Designing a minibinder for the thioredoxin-like protein Clot from Setaria

Target sequence: MTVLKVDATLADFSAHFDRLIASPAAASDGKLKLLLFLADREPGSSLTWCPDCNVAEPVIYERLEALQGRDAVLLRAYVGDKPTWRDPAHPWREDPKFGIKGVPTLIRWENGGAAARLGDEEAHLKDKVDALLGVGGN

Starting binder sequence: QQLSAEERRQLEQVAERLEALYQAGSEDAYYEYLVEAYRDMTAKMRRRFYEEYWDDFYALYRRLRAARRQ

Every structure here, and every verdict on whether binding rises, falls or holds, is computed rather than measured.

Trial 1. Q: Should Y58→W with R65→P, both in binder helix 3, be considered a gain-of-binding variant? A: No, it is predicted to lose binding. Neither it nor the starting design docks convincingly, so contacts offer no explanation. Proline may disrupt the helix, but the two changes cannot be judged separately.

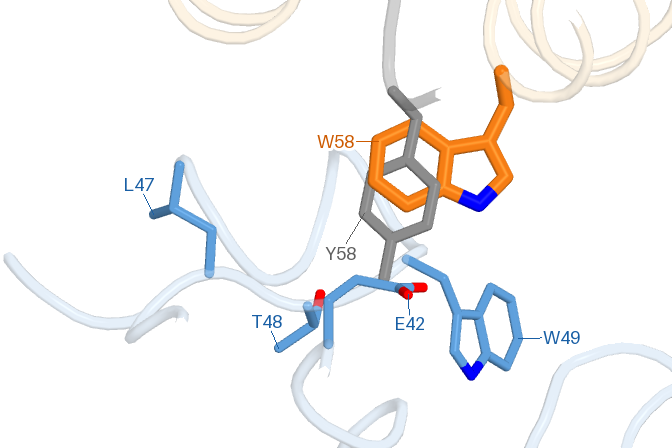
Y58→W near target E42, L47, T48 and W49, with the old side chain gray, the new one orange and target residues blue. These views use one predicted model apiece and draw its polar contacts as dashes; the text counts only contacts that most of the models share.

Trial 2. Q: Does E36→Q, in helix 2, strengthen the binder's hold on the target? A: No, predicted binding gets weaker. The change removes a negative charge at nearly constant size, but with both placements uncertain, the reason is unclear.

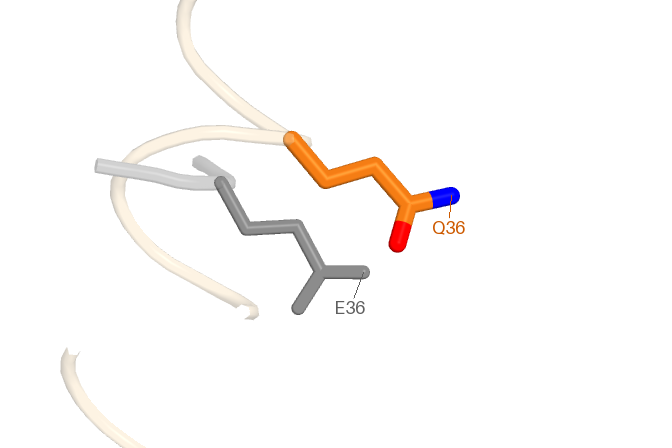
E36→Q, with no target residue close enough to draw.

Trial 3. Q: True or false: Y61→S, in helix 3, would cost the binder some binding. A: True, the model predicts a loss. Serine keeps a hydroxyl and gives up the aromatic ring, though there is no reliable complex to show what that ring touches.

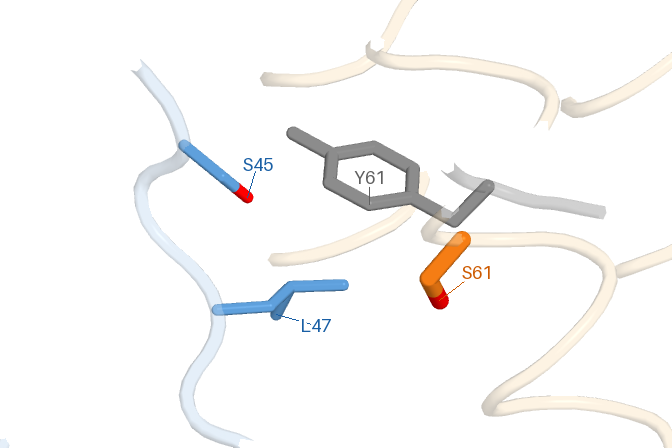
Y61→S near target S45 and L47.

Trial 4. Q: Would Y61→W bind weaker than the parent sequence, or stronger? A: Weaker, by prediction, and the docking stays unresolved. With both a smaller and a larger residue faring worse, tyrosine may suit this position particularly well.

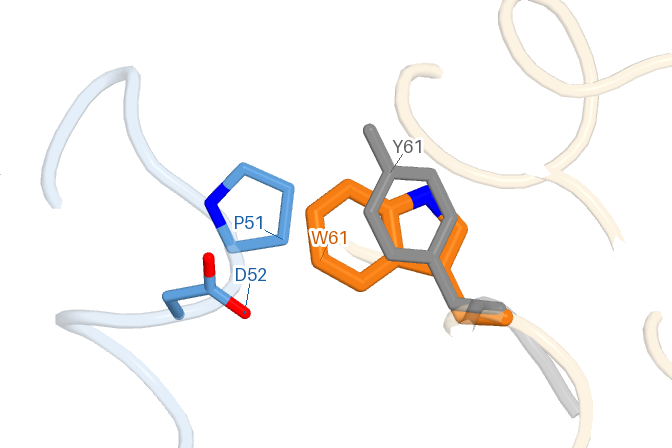
Y61→W near target P51 and D52, with the old binder laid onto the new pose.

Trial 5. Q: How does L34→F, in helix 2, rate as a modification? A: Harmful to predicted binding. A bulkier hydrophobic side chain brings no dependable pose, and the starting design remains the parent sequence.

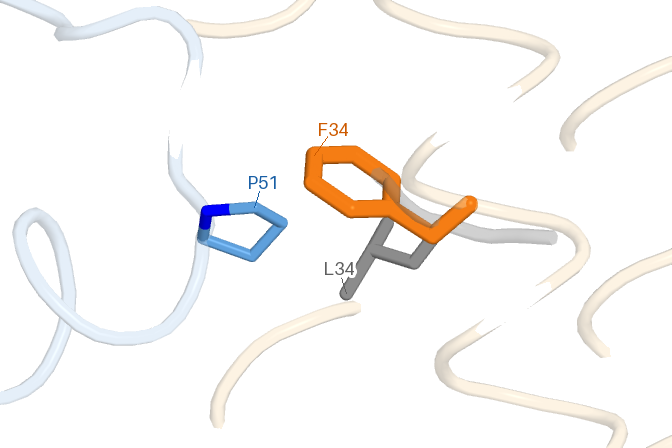
L34→F near target P51, with the old binder laid onto the new pose.

Trial 6. Q: Should Q23→A, in helix 1, be considered a gain-of-binding variant? A: Yes, it is predicted to gain binding. The binder now has a credible pose, yet A23 makes no lasting contact with the target. Alanine favors helices, so it may help indirectly by steadying the fold. The change is carried forward.

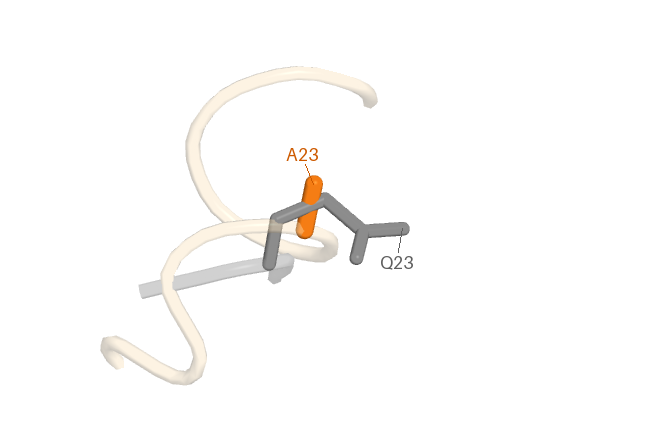
Q23→A, with no target residue within drawing range.

Trial 7. Q: Does Y31→D, in helix 2, strengthen the binder's hold? A: No, predicted binding gets much weaker. Binder Y31 rests against target loop residues S46 and L47, and with aspartate the pose becomes uncertain. In this parent sequence, a short, charged side chain seems a poor substitute for the ring.

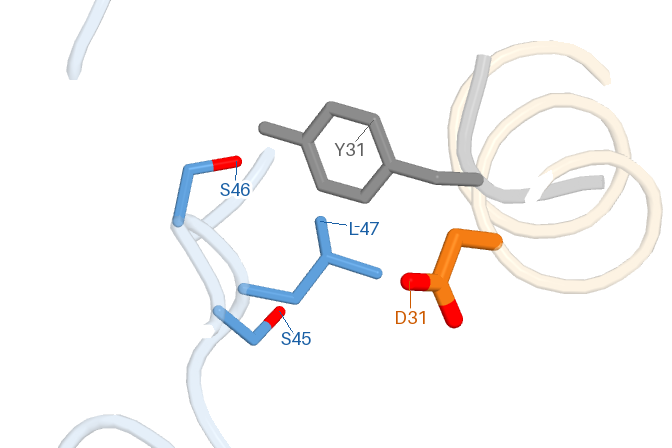
Y31→D beside target S45, S46 and L47.

Trial 8. Q: True or false: L34→V would cost the binder some binding. A: True, binding is expected to drop. Binder L34 only grazes target L47, yet valine leaves the docking in doubt. Since phenylalanine also fares worse, leucine's shape may matter for the binder's own packing.

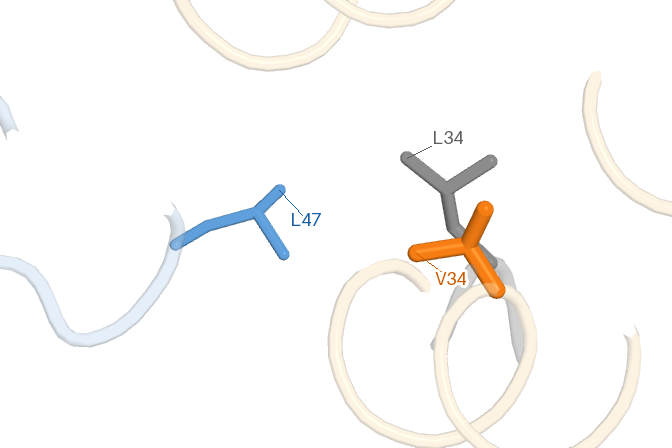
L34→V beside target L47.

Trial 9. Q: Would W54→M, in helix 3, bind weaker than the parent sequence, or stronger? A: Far weaker, the model says. Binder W54 lies against target W49 and P51 and hydrogen-bonds to the backbone of W49. Methionine has neither the broad ring nor its NH donor, which may be why no clear pose survives.

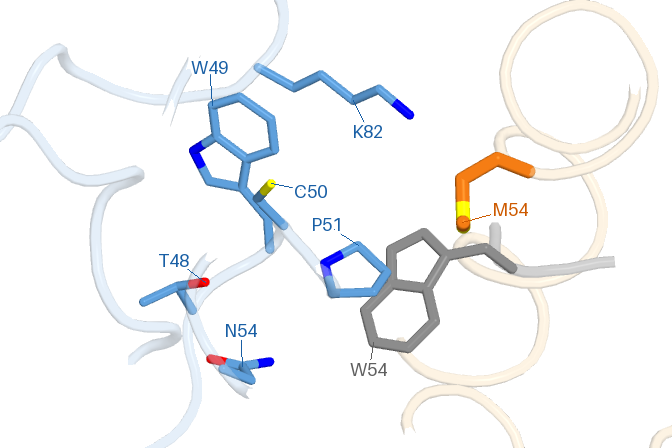
W54→M among target T48, W49, C50, P51, N54 and K82.

Trial 10. Q: How does Y58→N rate as a modification? A: Very harmful to predicted binding. Binder Y58 covers target L47, T48 and W49 and hydrogen-bonds to target E42. Asparagine can form hydrogen bonds too, but is probably too small to span this loop, and the variant has no settled placement.

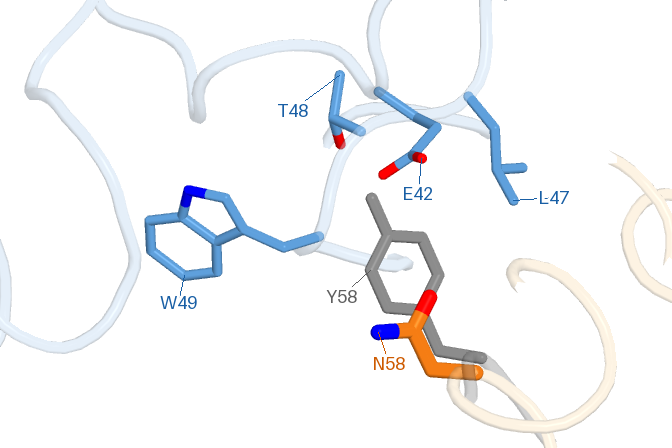
Y58→N near target E42, L47, T48 and W49, with the variant laid onto the earlier design's pose.

Trial 11. Q: Should Y31→F with Y38→N, both in helix 2, be considered a gain-of-binding variant? A: No, a large loss is predicted, and the docking becomes unreliable. Phenylalanine keeps the ring that meets target S46 and L47. Asparagine removes one that lies on target P51, D52 and V55, with a hydrogen bond to D52. That looks more disruptive, but this trial cannot assign blame.

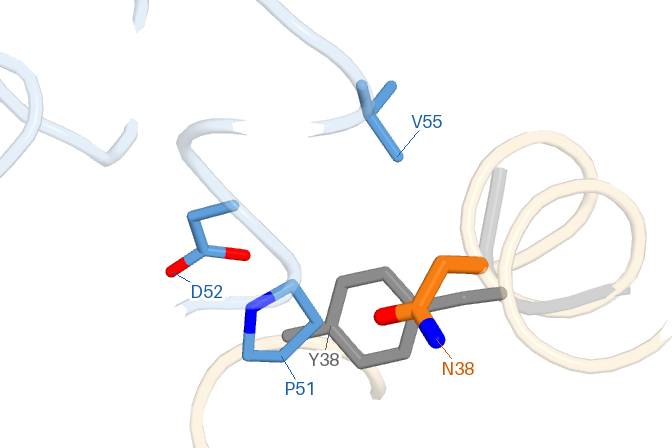
Y38→N beside target P51, D52 and V55.

Trial 12. Q: Does Y50→K, in helix 3, strengthen the binder's hold? A: Yes, predicted binding is much stronger. Binder Y50 touches target P51 and hydrogen-bonds to target K82. Lysine keeps the P51 contact and trades that bond for a salt bridge with target D52. Its long chain ending in a positive charge plausibly suits a proline next to an acid. K50 joins the parent sequence.

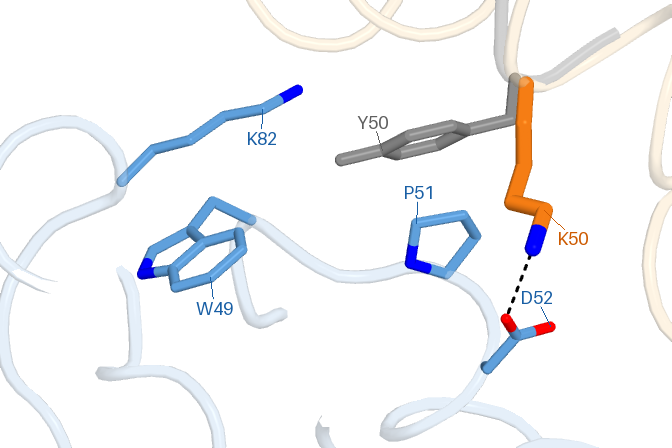
Y50→K near target W49, P51, D52 and K82.

Trial 13. Q: True or false: with K50 in place, Y31→D would cost the binder some binding. A: True, the predicted loss is large. Aspartate still reaches target L47 but no longer S46. Binder Y58 also comes off target L47, and binder R65 off target E42, suggesting a wider loosening along the loop.

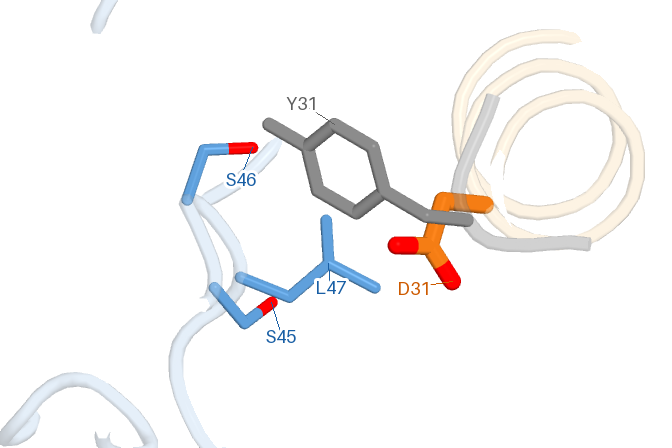
Y31→D in the K50 binder, beside target S45, S46 and L47.

Trial 14. Q: Would R39→K in helix 2 with R62→E in helix 3 bind weaker than the parent sequence, or stronger? A: Probably neither; the predictions are roughly equal. Binder K39 meets target V55 as arginine does, while binder E62 gives up arginine's packing and salt bridge with target E42. The pose shifts: binder Y31 moves from target S46 to E42 and the T48 backbone, binder V35 reaches target L47, and binder W54 leaves target W49. Gains may offset losses. Neither change is kept.

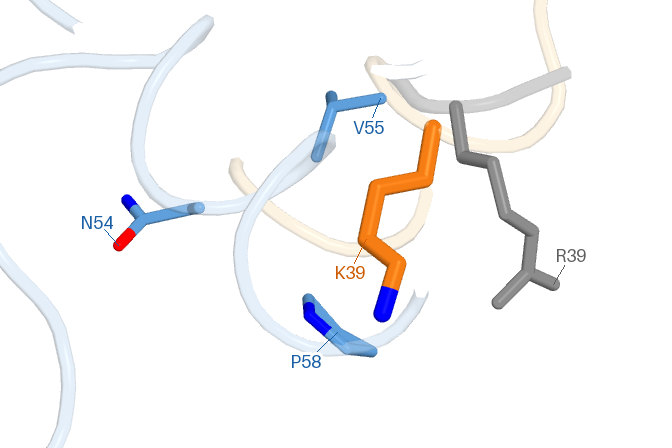
R39→K near target N54, V55 and P58.

Trial 15. Q: How does Y38→R with W54→F rate as a modification? A: Very harmful, by prediction, with no trustworthy pose. Arginine could in principle pair with target D52, but it replaces a ring lying across target P51, D52 and V55. Phenylalanine cannot make tryptophan's hydrogen bond to the backbone of target W49. Either change, or both, could be responsible.

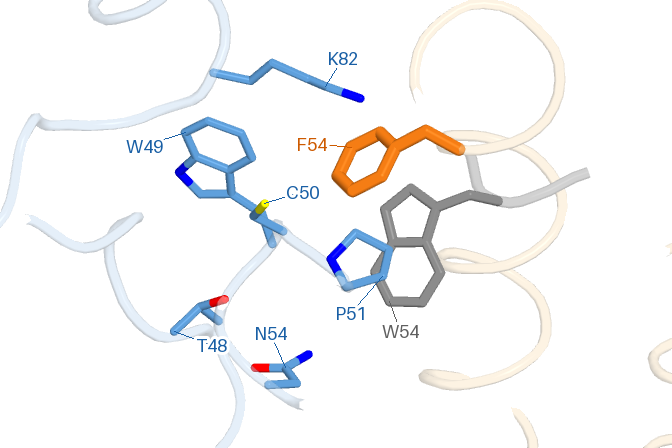
W54→F among target T48, W49, C50, P51, N54 and K82.

Trial 16. Q: Should Y61→E be considered a gain-of-binding variant? A: No, predicted binding falls sharply and the placement becomes uncertain. Binder Y61 sits against target E42, S45 and L47 and hydrogen-bonds to S45. Glutamate may be repelled by E42, but the losses with serine and tryptophan suggest that tyrosine's particular fit matters too.

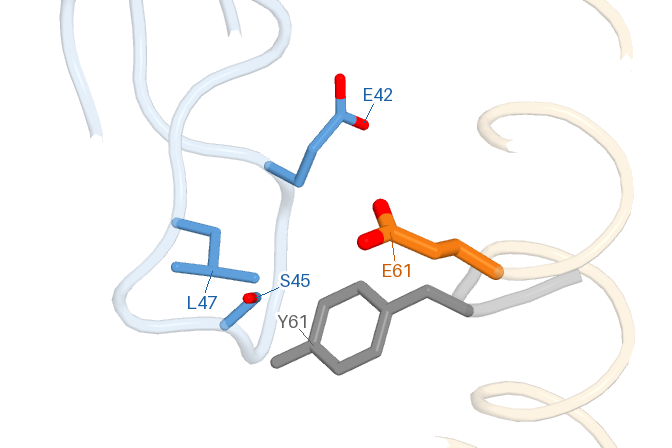
Y61→E beside target E42, S45 and L47.

Trial 17. Q: Does Y31→D with R62→L strengthen the binder's hold? A: Yes, it strengthens predicted binding. Binder D31 leaves target S46 and only brushes L47, while binder L62 stays against target E42 without the salt bridge. Binder V35 gains contact with target L47, and binder R46 with target H124. Binder Y58 swaps its hydrogen bond from target E42 to the L47 backbone, and binder R65 leaves E42.

Y31→D alone is very harmful in this same parent sequence, so leucine reverses its effect, perhaps by letting the helices settle differently. R62→L is untested alone. Both changes are carried forward.

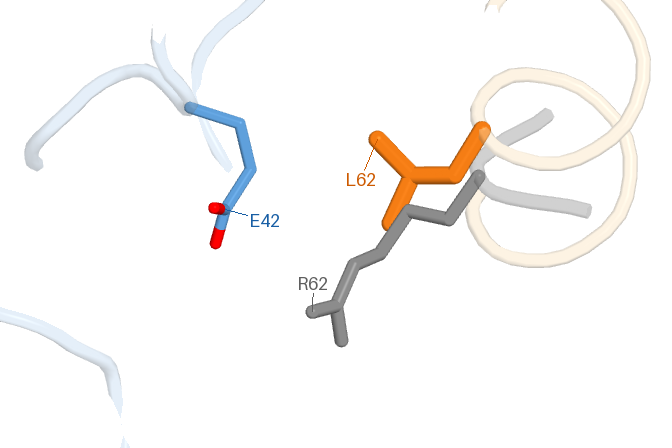
R62→L beside target E42.

Trial 18. Q: True or false: K50→N with R68→H, both in helix 3, would cost the binder some binding. A: True, a loss is predicted. Binder N50 lacks the salt bridge to target D52 and hardly reaches target P51. Position 68 has no stable target contact either way, so losing lysine is the likelier cause, though it is not isolated.

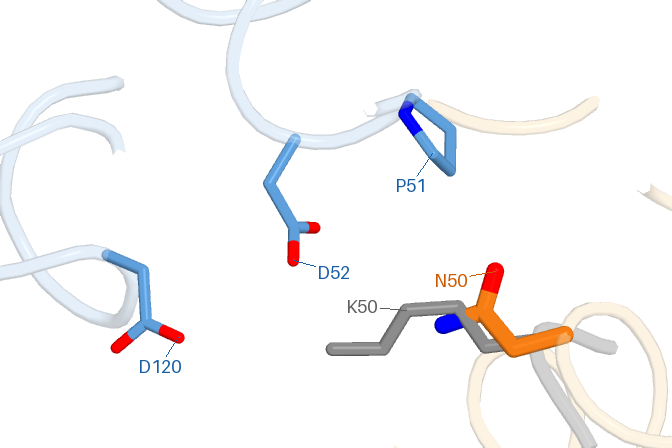
K50→N near target P51, D52 and D120.

Trial 19. Q: Would Y58→E bind weaker than the parent sequence, or stronger? A: Far weaker, the model predicts. Glutamate forms a salt bridge with target K82 but presses against the like-charged target E42. Tyrosine's packing on target L47, T48 and W49 disappears, as does its bond to the L47 backbone. Binder D31 moves closer to target L47, but binder Y61 loses its bonds to the target's S46 and L47 backbone. As with asparagine, the missing ring probably matters.

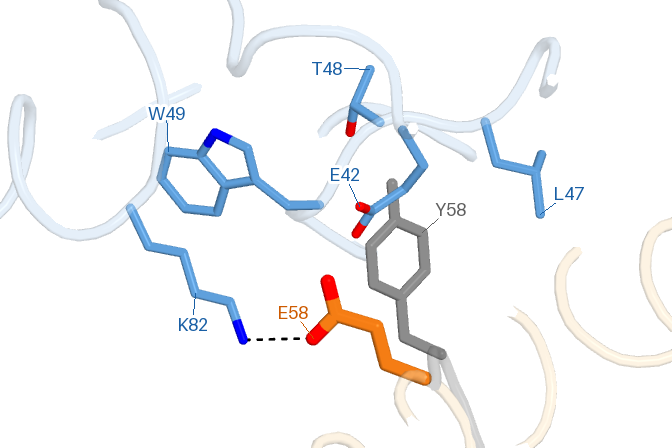
Y58→E near target E42, L47, T48, W49 and K82.

The best design comes from trial 17 and carries Q23→A, Y31→D, Y50→K and R62→L. It is predicted to bind far better than the start, with a confidently modelled interface.

Final binder sequence: QQLSAEERRQLEQVAERLEALYAAGSEDAYDEYLVEAYRDMTAKMRRRFKEEYWDDFYALYLRLRAARRQ

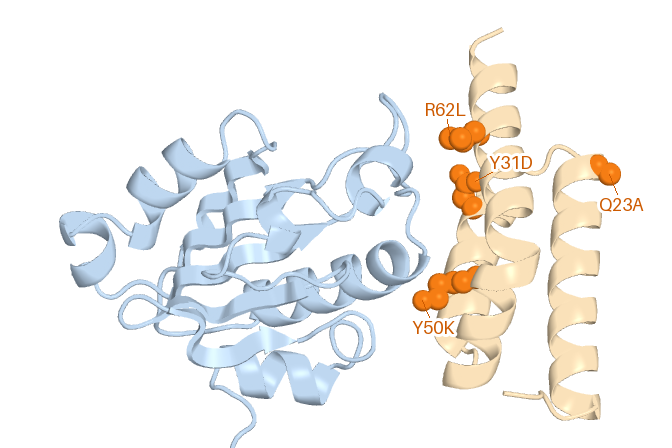
The final complex, with the target pale blue, the binder pale orange and side chains that differ from the start as orange spheres.

What does this target want from a binder? The predictions favor aromatic side chains that both pack and hydrogen-bond along the target's loop from S45 to W49 and the helix just beyond. Binder W54 covers target W49 and P51, binder Y58 covers target L47 to W49, and binder Y61 holds target S45 to L47, all with bonds to the backbone. Binder Y38 lies on target P51, D52 and V55, though it is only tested alongside other changes.

At binder position 50, the predictions favor a long, positive side chain that crosses target P51 to reach D52. Around this center, binder V35 meets target L47 and N54, binder R39 meets target V55, binder R46 meets target H124, binder D55 pairs with target K82, and binder R65 rests on target S45. Alanine at binder position 23 and leucine at 34 appear to help indirectly.

The predictions argue against shrinking the central aromatics, placing acids at binder positions 58 or 61 near target E42, or introducing binder D31 without L62. They do not require a salt bridge to target E42, and they favor no trade of the ring at binder position 58 for a charge pair.